Mutations in a minibinder against a cyanobacterial acyltransferase

The target was an acyltransferase from Cyanobacteriota: MLELLRHQIRCPGLPLAVYREVAAHLRQVPGVDVGLVSQTAASFDYHQSQVGGLWIQYADASDALSRERVNQILAYYQNRYGAWEAETSQEMP

The starting binder was this sequence: PSREIVIRIYKEDFQGGVKYIREQVYRQLPGASEAERQRVIKELLARLRREYEELEREILRNL

Predicted starting complex, target first:
């Protein structure tokens, strides 16, 4: 059985309002859960975005349609706001 | 979706963003004075309002 890891991504400088919209769009994809990642405690800078990124989790990692739809949504926002950067997956210490 | 629906959705989502900002400021600035926290909140809420206004205009332009 596949391990349930959350994939984390960020877009430097993306506004909070946009992160919230992206999350709402992604949640509409069947089998996809998503949430906002808080800015890291080590470098809180209220002049920057209040969001450190998004986490995305697929109920079925082999569902190509869900992954393709997610990628289409992310590409839409990338074209408007800038590239998505992958973060290290959350690890159990 | 109609203009009325779009405006309502963003208005409601703005309130969720307000709550998020307040929670983050209190979480991240626990040692600051209340006056400093409120000053930061006010600045961030003004930014959030501009962000939602820009999103609303962009979406309505494409309707």
């Amino acid at each position: 059985m596949l391990e349930l890891l959350r994939h984390q991504i960020r877009c430097p400088g993306l506004p909070l309002a946009v992160y919230r919209e992206v999350a709402a769009h992604l949640r509409q994809v069947p089998g996809v859960d998503v949430g906002l990642v808080s800015q890291t405690a080590a470098s809180f800078d209220y002049h920057q975005s209040q969001v450190g990124g998004l986490w995305i989790q697929y109920a079925d990692a082999s569902d190509a349609l869900s992954r393709e739809r997610v990628n289409q949504i992310l590409a839409y926002y990338q074209n408007r706001y800038g590239a998505w950067e992958a973060e290290t997956s959350q690890e159990m210490p | 979706p109609s203009r009325e629906i779009v405006i309502r959705i963003y208005k409601e989502d703005f309130q969720g963003g307000v709550k998020y900002i307040r929670e983050q400021v209190y979480r991240q600035l626990p040692g600051a004075s209340e006056a400093e926290r409120q000053r930061v909140i006010k600045e961030l809420l003004a930014r959030l309002r501009r962000e939602y206004e820009e999103l609303e205009r962009e979406i309505l332009r494409n309707l």

Every verdict on binding, like every structure, came from a computed prediction of the interface rather than a measurement.

1. G16W, in the binder's first helix, made the predicted affinity far lower than that of the starting design. Gly16 had only grazed the target's Arg20, and with tryptophan there the binder could not be placed reliably on the target. Glycine has no side chain, so it may have allowed a close approach that a large ring obstructed. The starting design remained the incumbent.

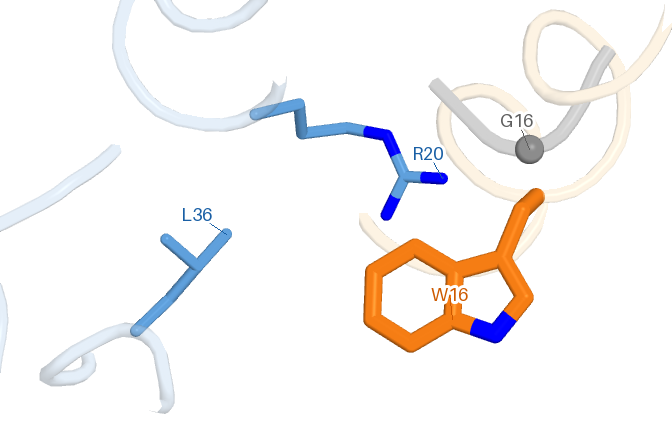
G16W, with the old residue in gray, the new side chain in orange and the target's Arg20 and Leu36 in blue. The close-ups each come from a single predicted structure, whose polar contacts are dashed; the discussion ignores those that don't recur across predictions.

2. L55F, in the second helix, was predicted to be strongly deleterious. Leu55 had rested against Ala17 and Val18 on a target helix, whereas the phenylalanine variant had no dependable bound structure. Both side chains are hydrophobic, which suggested a problem with the size or rigidity of the ring.

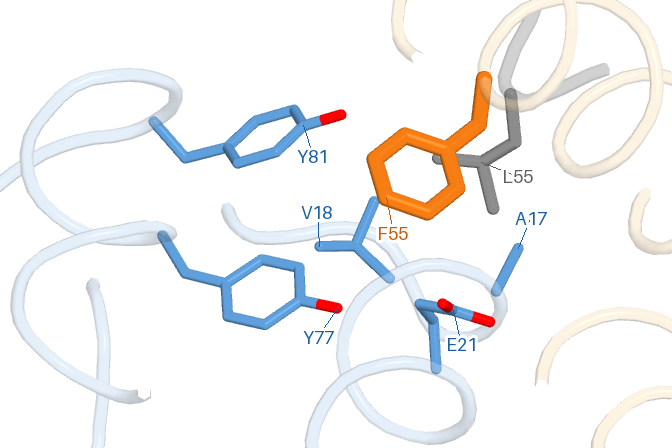
L55F with the target's Ala17, Val18, Glu21, Tyr77 and Tyr81.

3. Y20W, in the first helix, gave a better predicted binder. Tyr20 had packed against the target's Leu16, Leu36 and Val51 and hydrogen-bonded to the backbone of its Gln50. Tryptophan kept all of this and also reached the target's Val37 and Ser38. The broader ring probably covered this largely nonpolar patch more fully, outweighing a hydrogen bond lost between the binder's Arg47 and the target's His47 backbone. This variant became the incumbent.

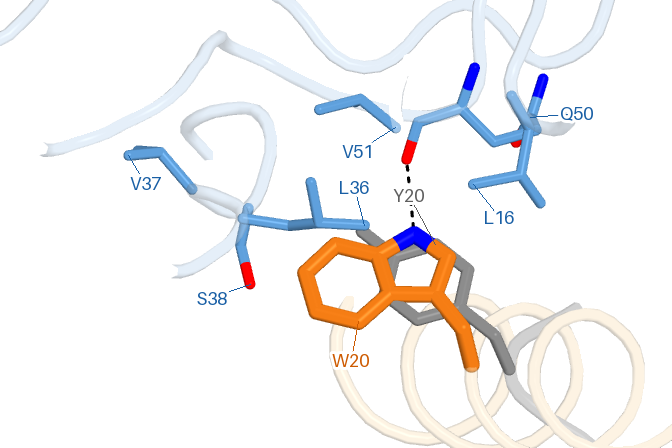
Y20W among the target's Leu16, Leu36, Val37, Ser38, Gln50 and Val51.

4. With L48V, in the second helix, the design was expected to be a much weaker binder than the incumbent. Leu48 had touched both Leu16 and Ala17 of the target, but valine reached only Leu16. The binder's Glu51 also lost its hydrogen bond to the target's Ala17 backbone, although the binder's Ile21 gained contact with the target's Gln50. Valine was probably too short to fill the space.

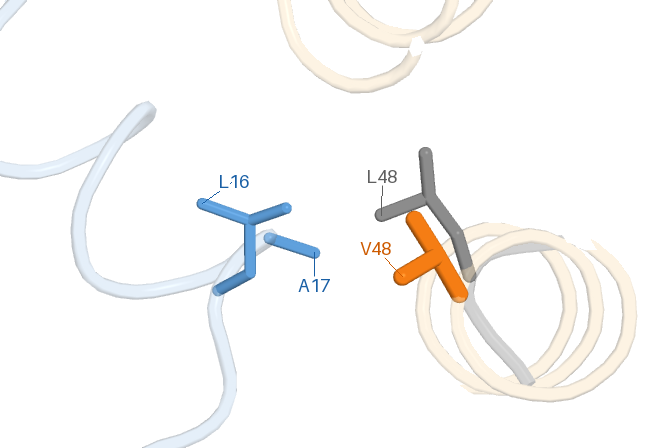
L48V beside the target's Leu16 and Ala17.

5. I9F, in the first helix, raised the predicted affinity. Ile9 had made no lasting contact with the target, while phenylalanine lay against the target's Ala24. The longer side chain apparently bridged a gap to that small nonpolar residue and extended the buried surface. The new incumbent carried both I9F and Y20W.

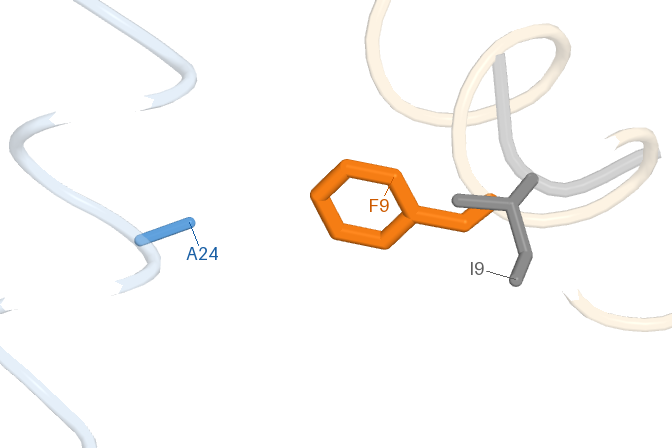
I9F next to the target's Ala24.

6. I5E, early in the first helix, was predicted to be neutral. Neither isoleucine nor glutamate engaged the target consistently, which may explain why trading a hydrophobic side chain for a charged one mattered so little. The mutation was not kept.

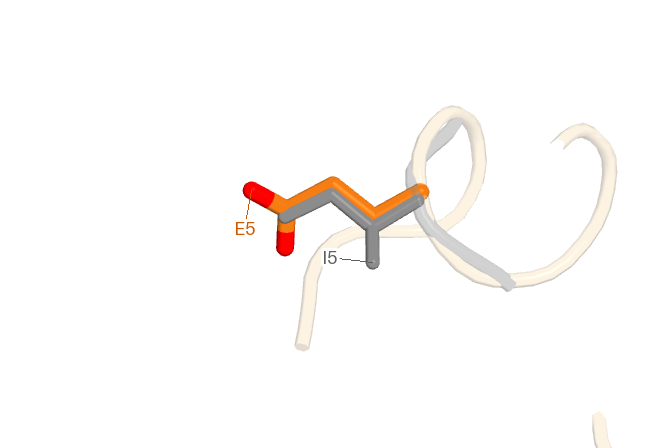
I5E, with no target residue near enough to be drawn.

7. L55P produced a far poorer predicted binder. Proline gave up leucine's packing against the target's Ala17 and Val18. Elsewhere, the binder's Leu48 left Ala17, its Asp13 lost a backbone hydrogen bond to the target's Arg20, and its Glu58 lost a salt bridge to the target's Arg80. Proline cannot donate a helical hydrogen bond, so a distorted second helix could have spread the damage.

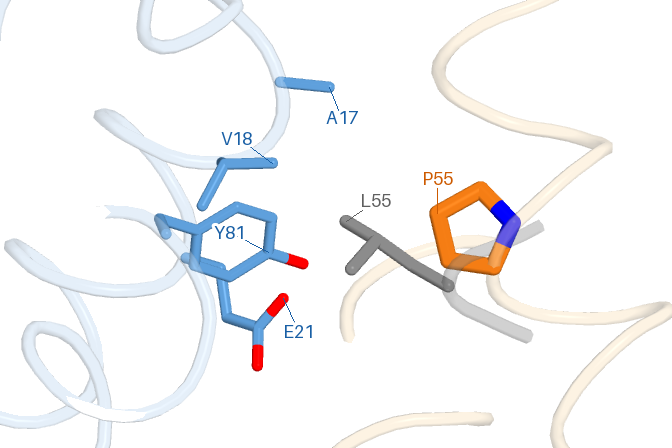
L55P with the target's Ala17, Val18, Glu21 and Tyr81.

8. For G17Y, in the first helix, predicted affinity was far lower. The binder's Gly17 had sat just within reach of the target's Leu16 and Arg20, and the tyrosine variant yielded no trustworthy complex. A likely reading was that the helix passed too near the target here to admit an aromatic ring.

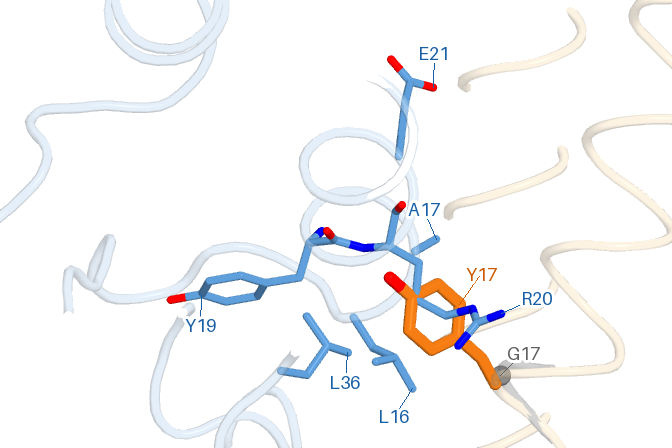
G17Y overlaid on the incumbent's pose, with the target's Leu16, Ala17, Tyr19, Arg20, Glu21 and Leu36.

9. G17D was also predicted to be highly deleterious. Aspartate might in principle have paired with the target's nearby Arg20, yet glycine's light contacts again gave way to an uncertain binding arrangement. That two such different side chains both fared badly pointed to a lack of room at this position.

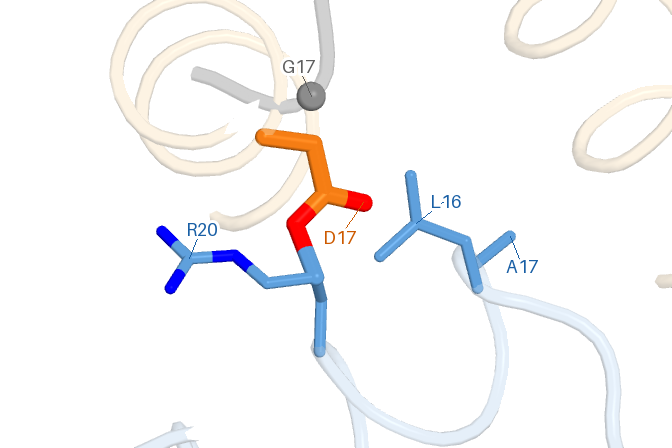
G17D near the target's Leu16, Ala17 and Arg20.

10. V40A, in the second helix, left the predicted affinity about the same. Valine had leaned on Tyr46 in a target loop, and alanine still did, so valine's extra carbons seemed to contribute little. The incumbent kept Val40.

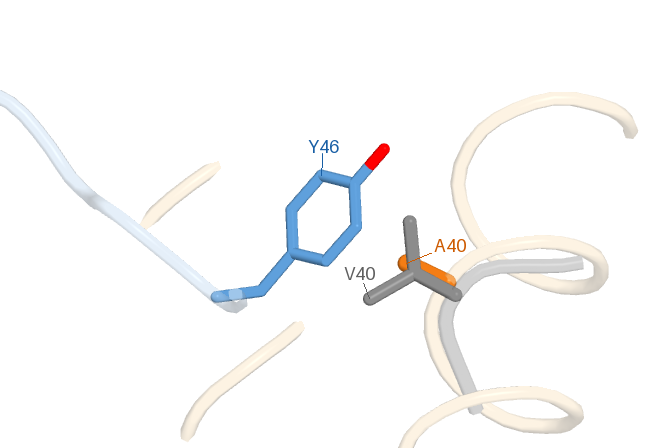
V40A beside the target's Tyr46.

11. The G16S variant was expected to be a far weaker binder. Serine, like glycine, only brushed the target's Arg20, but the binder's Asp13 lost its backbone hydrogen bond to that arginine. The binder's Trp20 lost contact with the target's Val37 and exchanged its hydrogen bond to Gln50 for simple packing. A new hydrogen bond from the binder's Gln28 to the target's Ala41 backbone did not compensate. Together with G16W, this suggested that even a small side chain here displaced the helix.

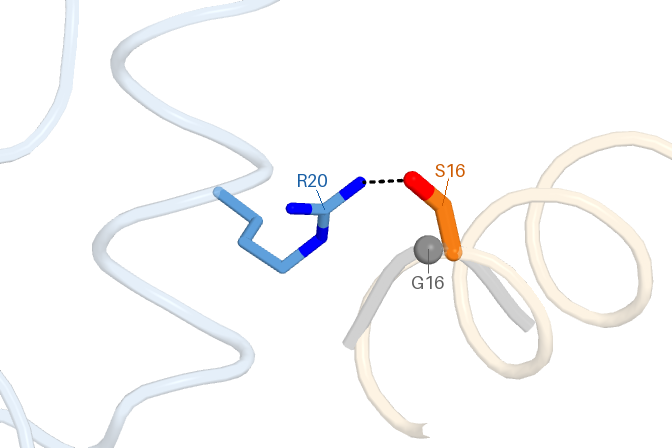
G16S next to the target's Arg20.

12. L48F lowered the predicted affinity sharply. Phenylalanine retained leucine's contacts with the target's Leu16 and Ala17, and the losses appeared on the binder's other helix. There Trp20 parted from the target's Val37 and Ser38 and lay against Gln50 without its former hydrogen bond. The bulkier residue may have shifted the binder enough to unseat the tryptophan.

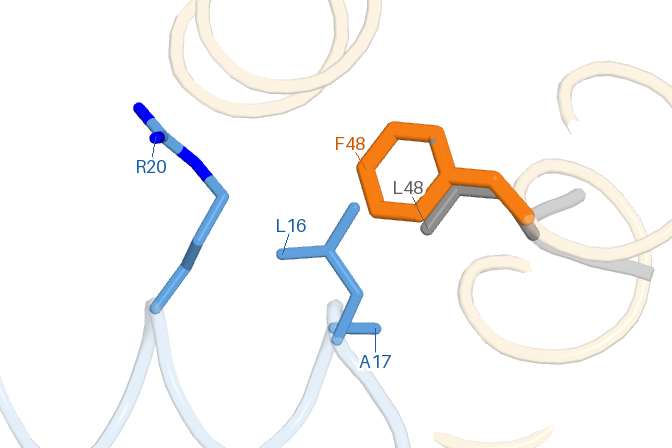
L48F with the target's Leu16, Ala17 and Arg20.

13. L55V made a much poorer predicted binder. Where leucine had packed against the target's Ala17 and Val18, valine merely skimmed them and Glu21. The binder's Leu48 lost Ala17, and its Asp13 and Tyr52 lost hydrogen bonds to the target's Arg20. New contacts, from the binder's Pro1 to the target's His25 and from its Phe9 to Arg20 and Glu21, hinted that the binder had tilted around the shorter side chain.

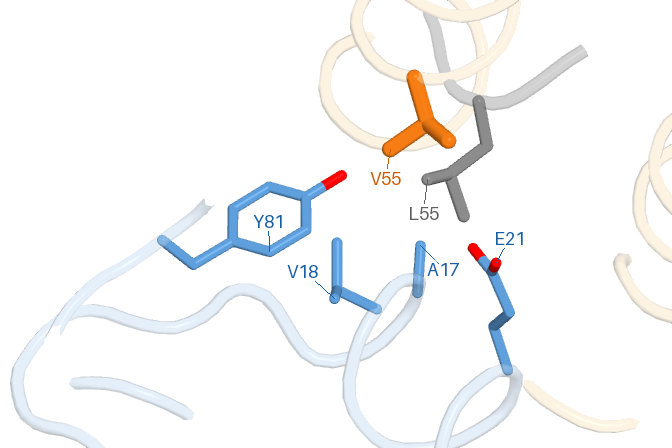
L55V with the target's Ala17, Val18, Glu21 and Tyr81.

14. L55Y was predicted to be severely deleterious. Tyrosine kept the target's Val18 and both touched and hydrogen-bonded to its Glu21, but left Ala17, as did the binder's Leu48. Backbone hydrogen bonds from the binder's Asp13 to the target's Arg20 and from the binder's Glu51 to the target's Leu16 also disappeared. The new polar contact apparently could not replace leucine's fit.

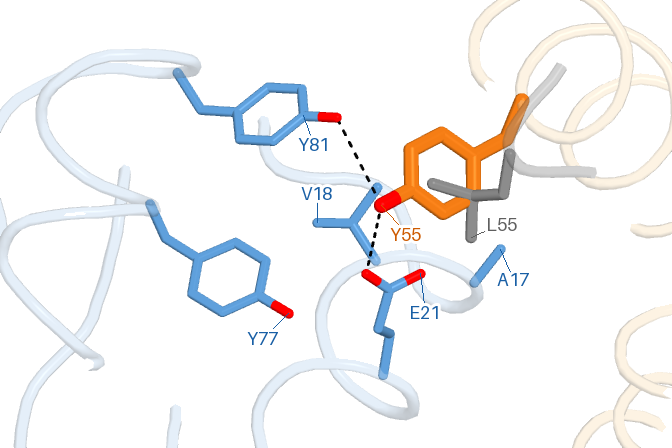
L55Y among the target's Ala17, Val18, Glu21, Tyr77 and Tyr81.

15. After Q28G, at the end of the first helix, predicted affinity was much lower. Gln28 had hydrogen-bonded to the backbone of the target's Gln39 and rested on its Phe44, and without it no convincing bound arrangement emerged. Removing this hold on the target loop was a plausible cause, although glycine may also have loosened the helix.

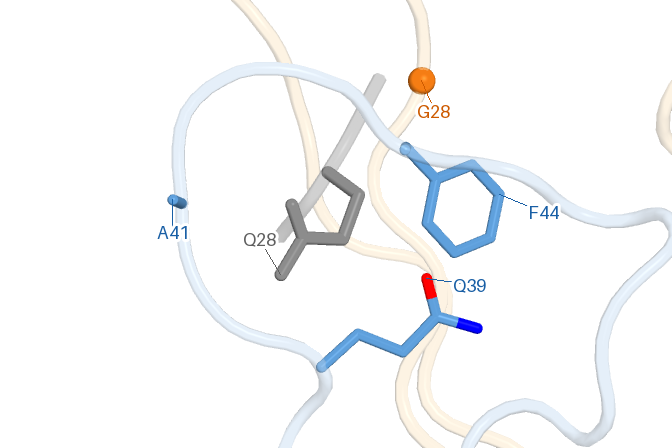
Q28G overlaid on the incumbent's pose, with the target's Gln39, Ala41 and Phe44.

16. The L48M variant was expected to be a weaker binder, though the drop was smaller than with valine or phenylalanine. Methionine held on to the target's Leu16 but lost Ala17. Its flexible, unbranched chain perhaps adapted to the site without reproducing leucine's forked shape. The incumbent was unchanged.

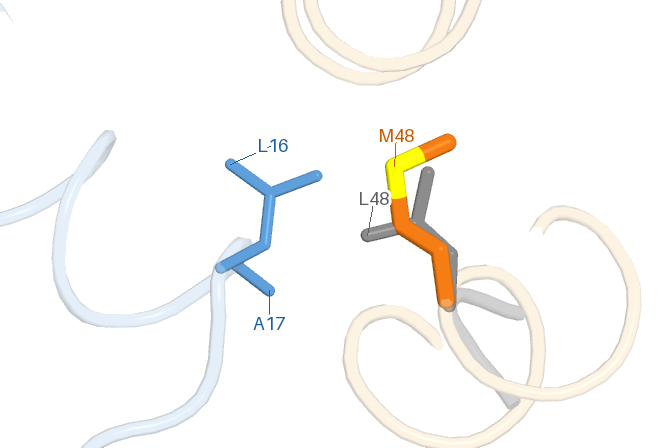
L48M beside the target's Leu16 and Ala17.

17. I59A, late in the second helix, was predicted to be beneficial. Neither isoleucine nor alanine had a persistent contact with the target, so the contacts did not explain the gain. Alanine's greater preference for helices was one possibility. The mutation joined I9F and Y20W in the incumbent.

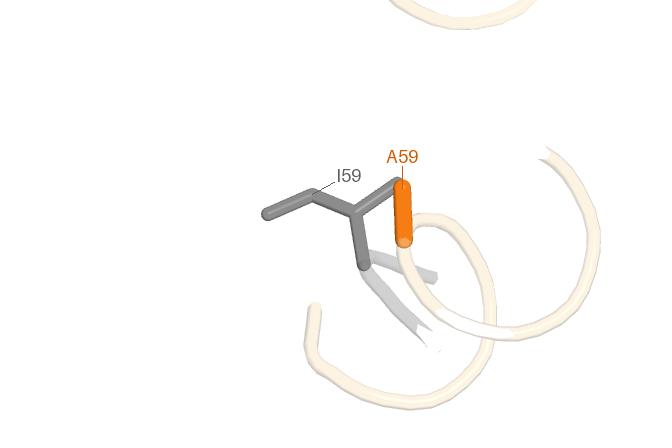
I59A, with no target residue close enough to appear.

18. V40I made no appreciable difference to predicted affinity. In this incumbent Val40 no longer touched the target steadily, and neither did isoleucine. As with alanine earlier, the position seemed tolerant of modest changes in size. Valine stayed.

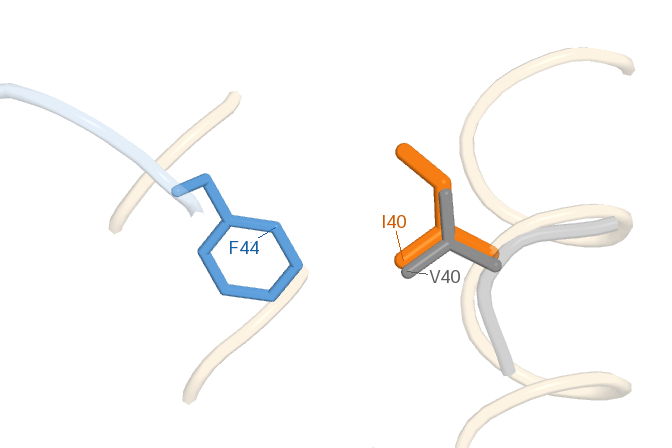
V40I with the target's Phe44.

19. E43N, in the second helix, was predicted to be neutral. Glutamate had made only glancing contact with the target's Tyr46, and asparagine made none that lasted. Neither that contact nor the negative charge appeared important, and the mutation was not carried forward.

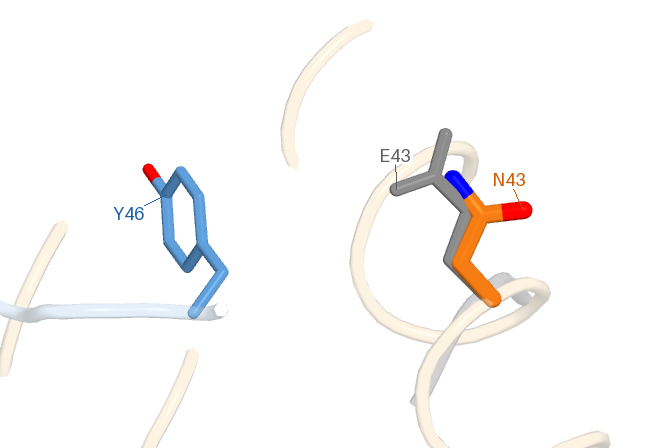
E43N with the target's Tyr46.

The best design combined I9F, Y20W and I59A. It was a far better predicted binder than the start, and its interface was modelled with confidence. Its sequence was: PSREIVIRFYKEDFQGGVKWIREQVYRQLPGASEAERQRVIKELLARLRREYEELEREALRNL

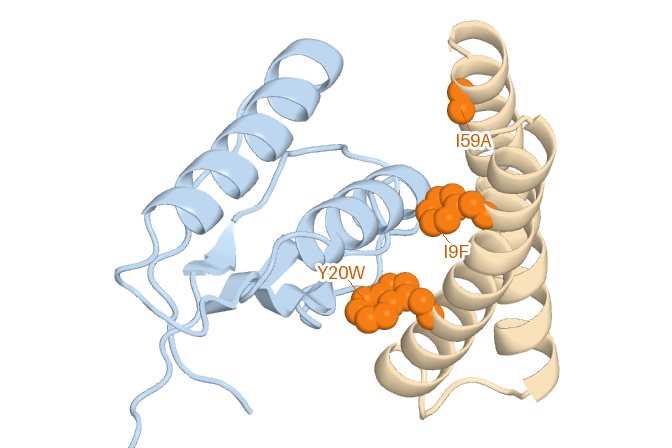
The whole final complex, with the target in pale blue, the binder in pale orange and the side chains from I9F, Y20W and I59A as orange spheres.

The predictions favored a binder with closely fitted hydrophobic side chains. On the first helix, that meant tryptophan at position 20, spread over the target's Leu16, Leu36, Val37, Ser38 and Val51, and phenylalanine at position 9, reaching the target's Ala24. On the second, it meant leucines at 48 and 55, covering the target's Leu16, Ala17 and Val18. Glutamine was preferred to glycine at binder position 28, against the target loop bearing Gln39 and Phe44, and alanine to isoleucine at 59, away from the contacts.

Polar contacts surrounded this core. The binder's Tyr10 bonded to the target's Glu21, its Asp13 and Tyr52 to Arg20, and its Arg47 and Glu51 to the target's backbone, although no variant tested these residues directly. Binder positions 5, 40 and 43 tolerated the mutations tried. The predictions argued against adding side chains at the binder's Gly16 or Gly17, stripping the one at Gln28, or replacing either key leucine with something shorter or aromatic, as well as against methionine at 48 and proline at 55.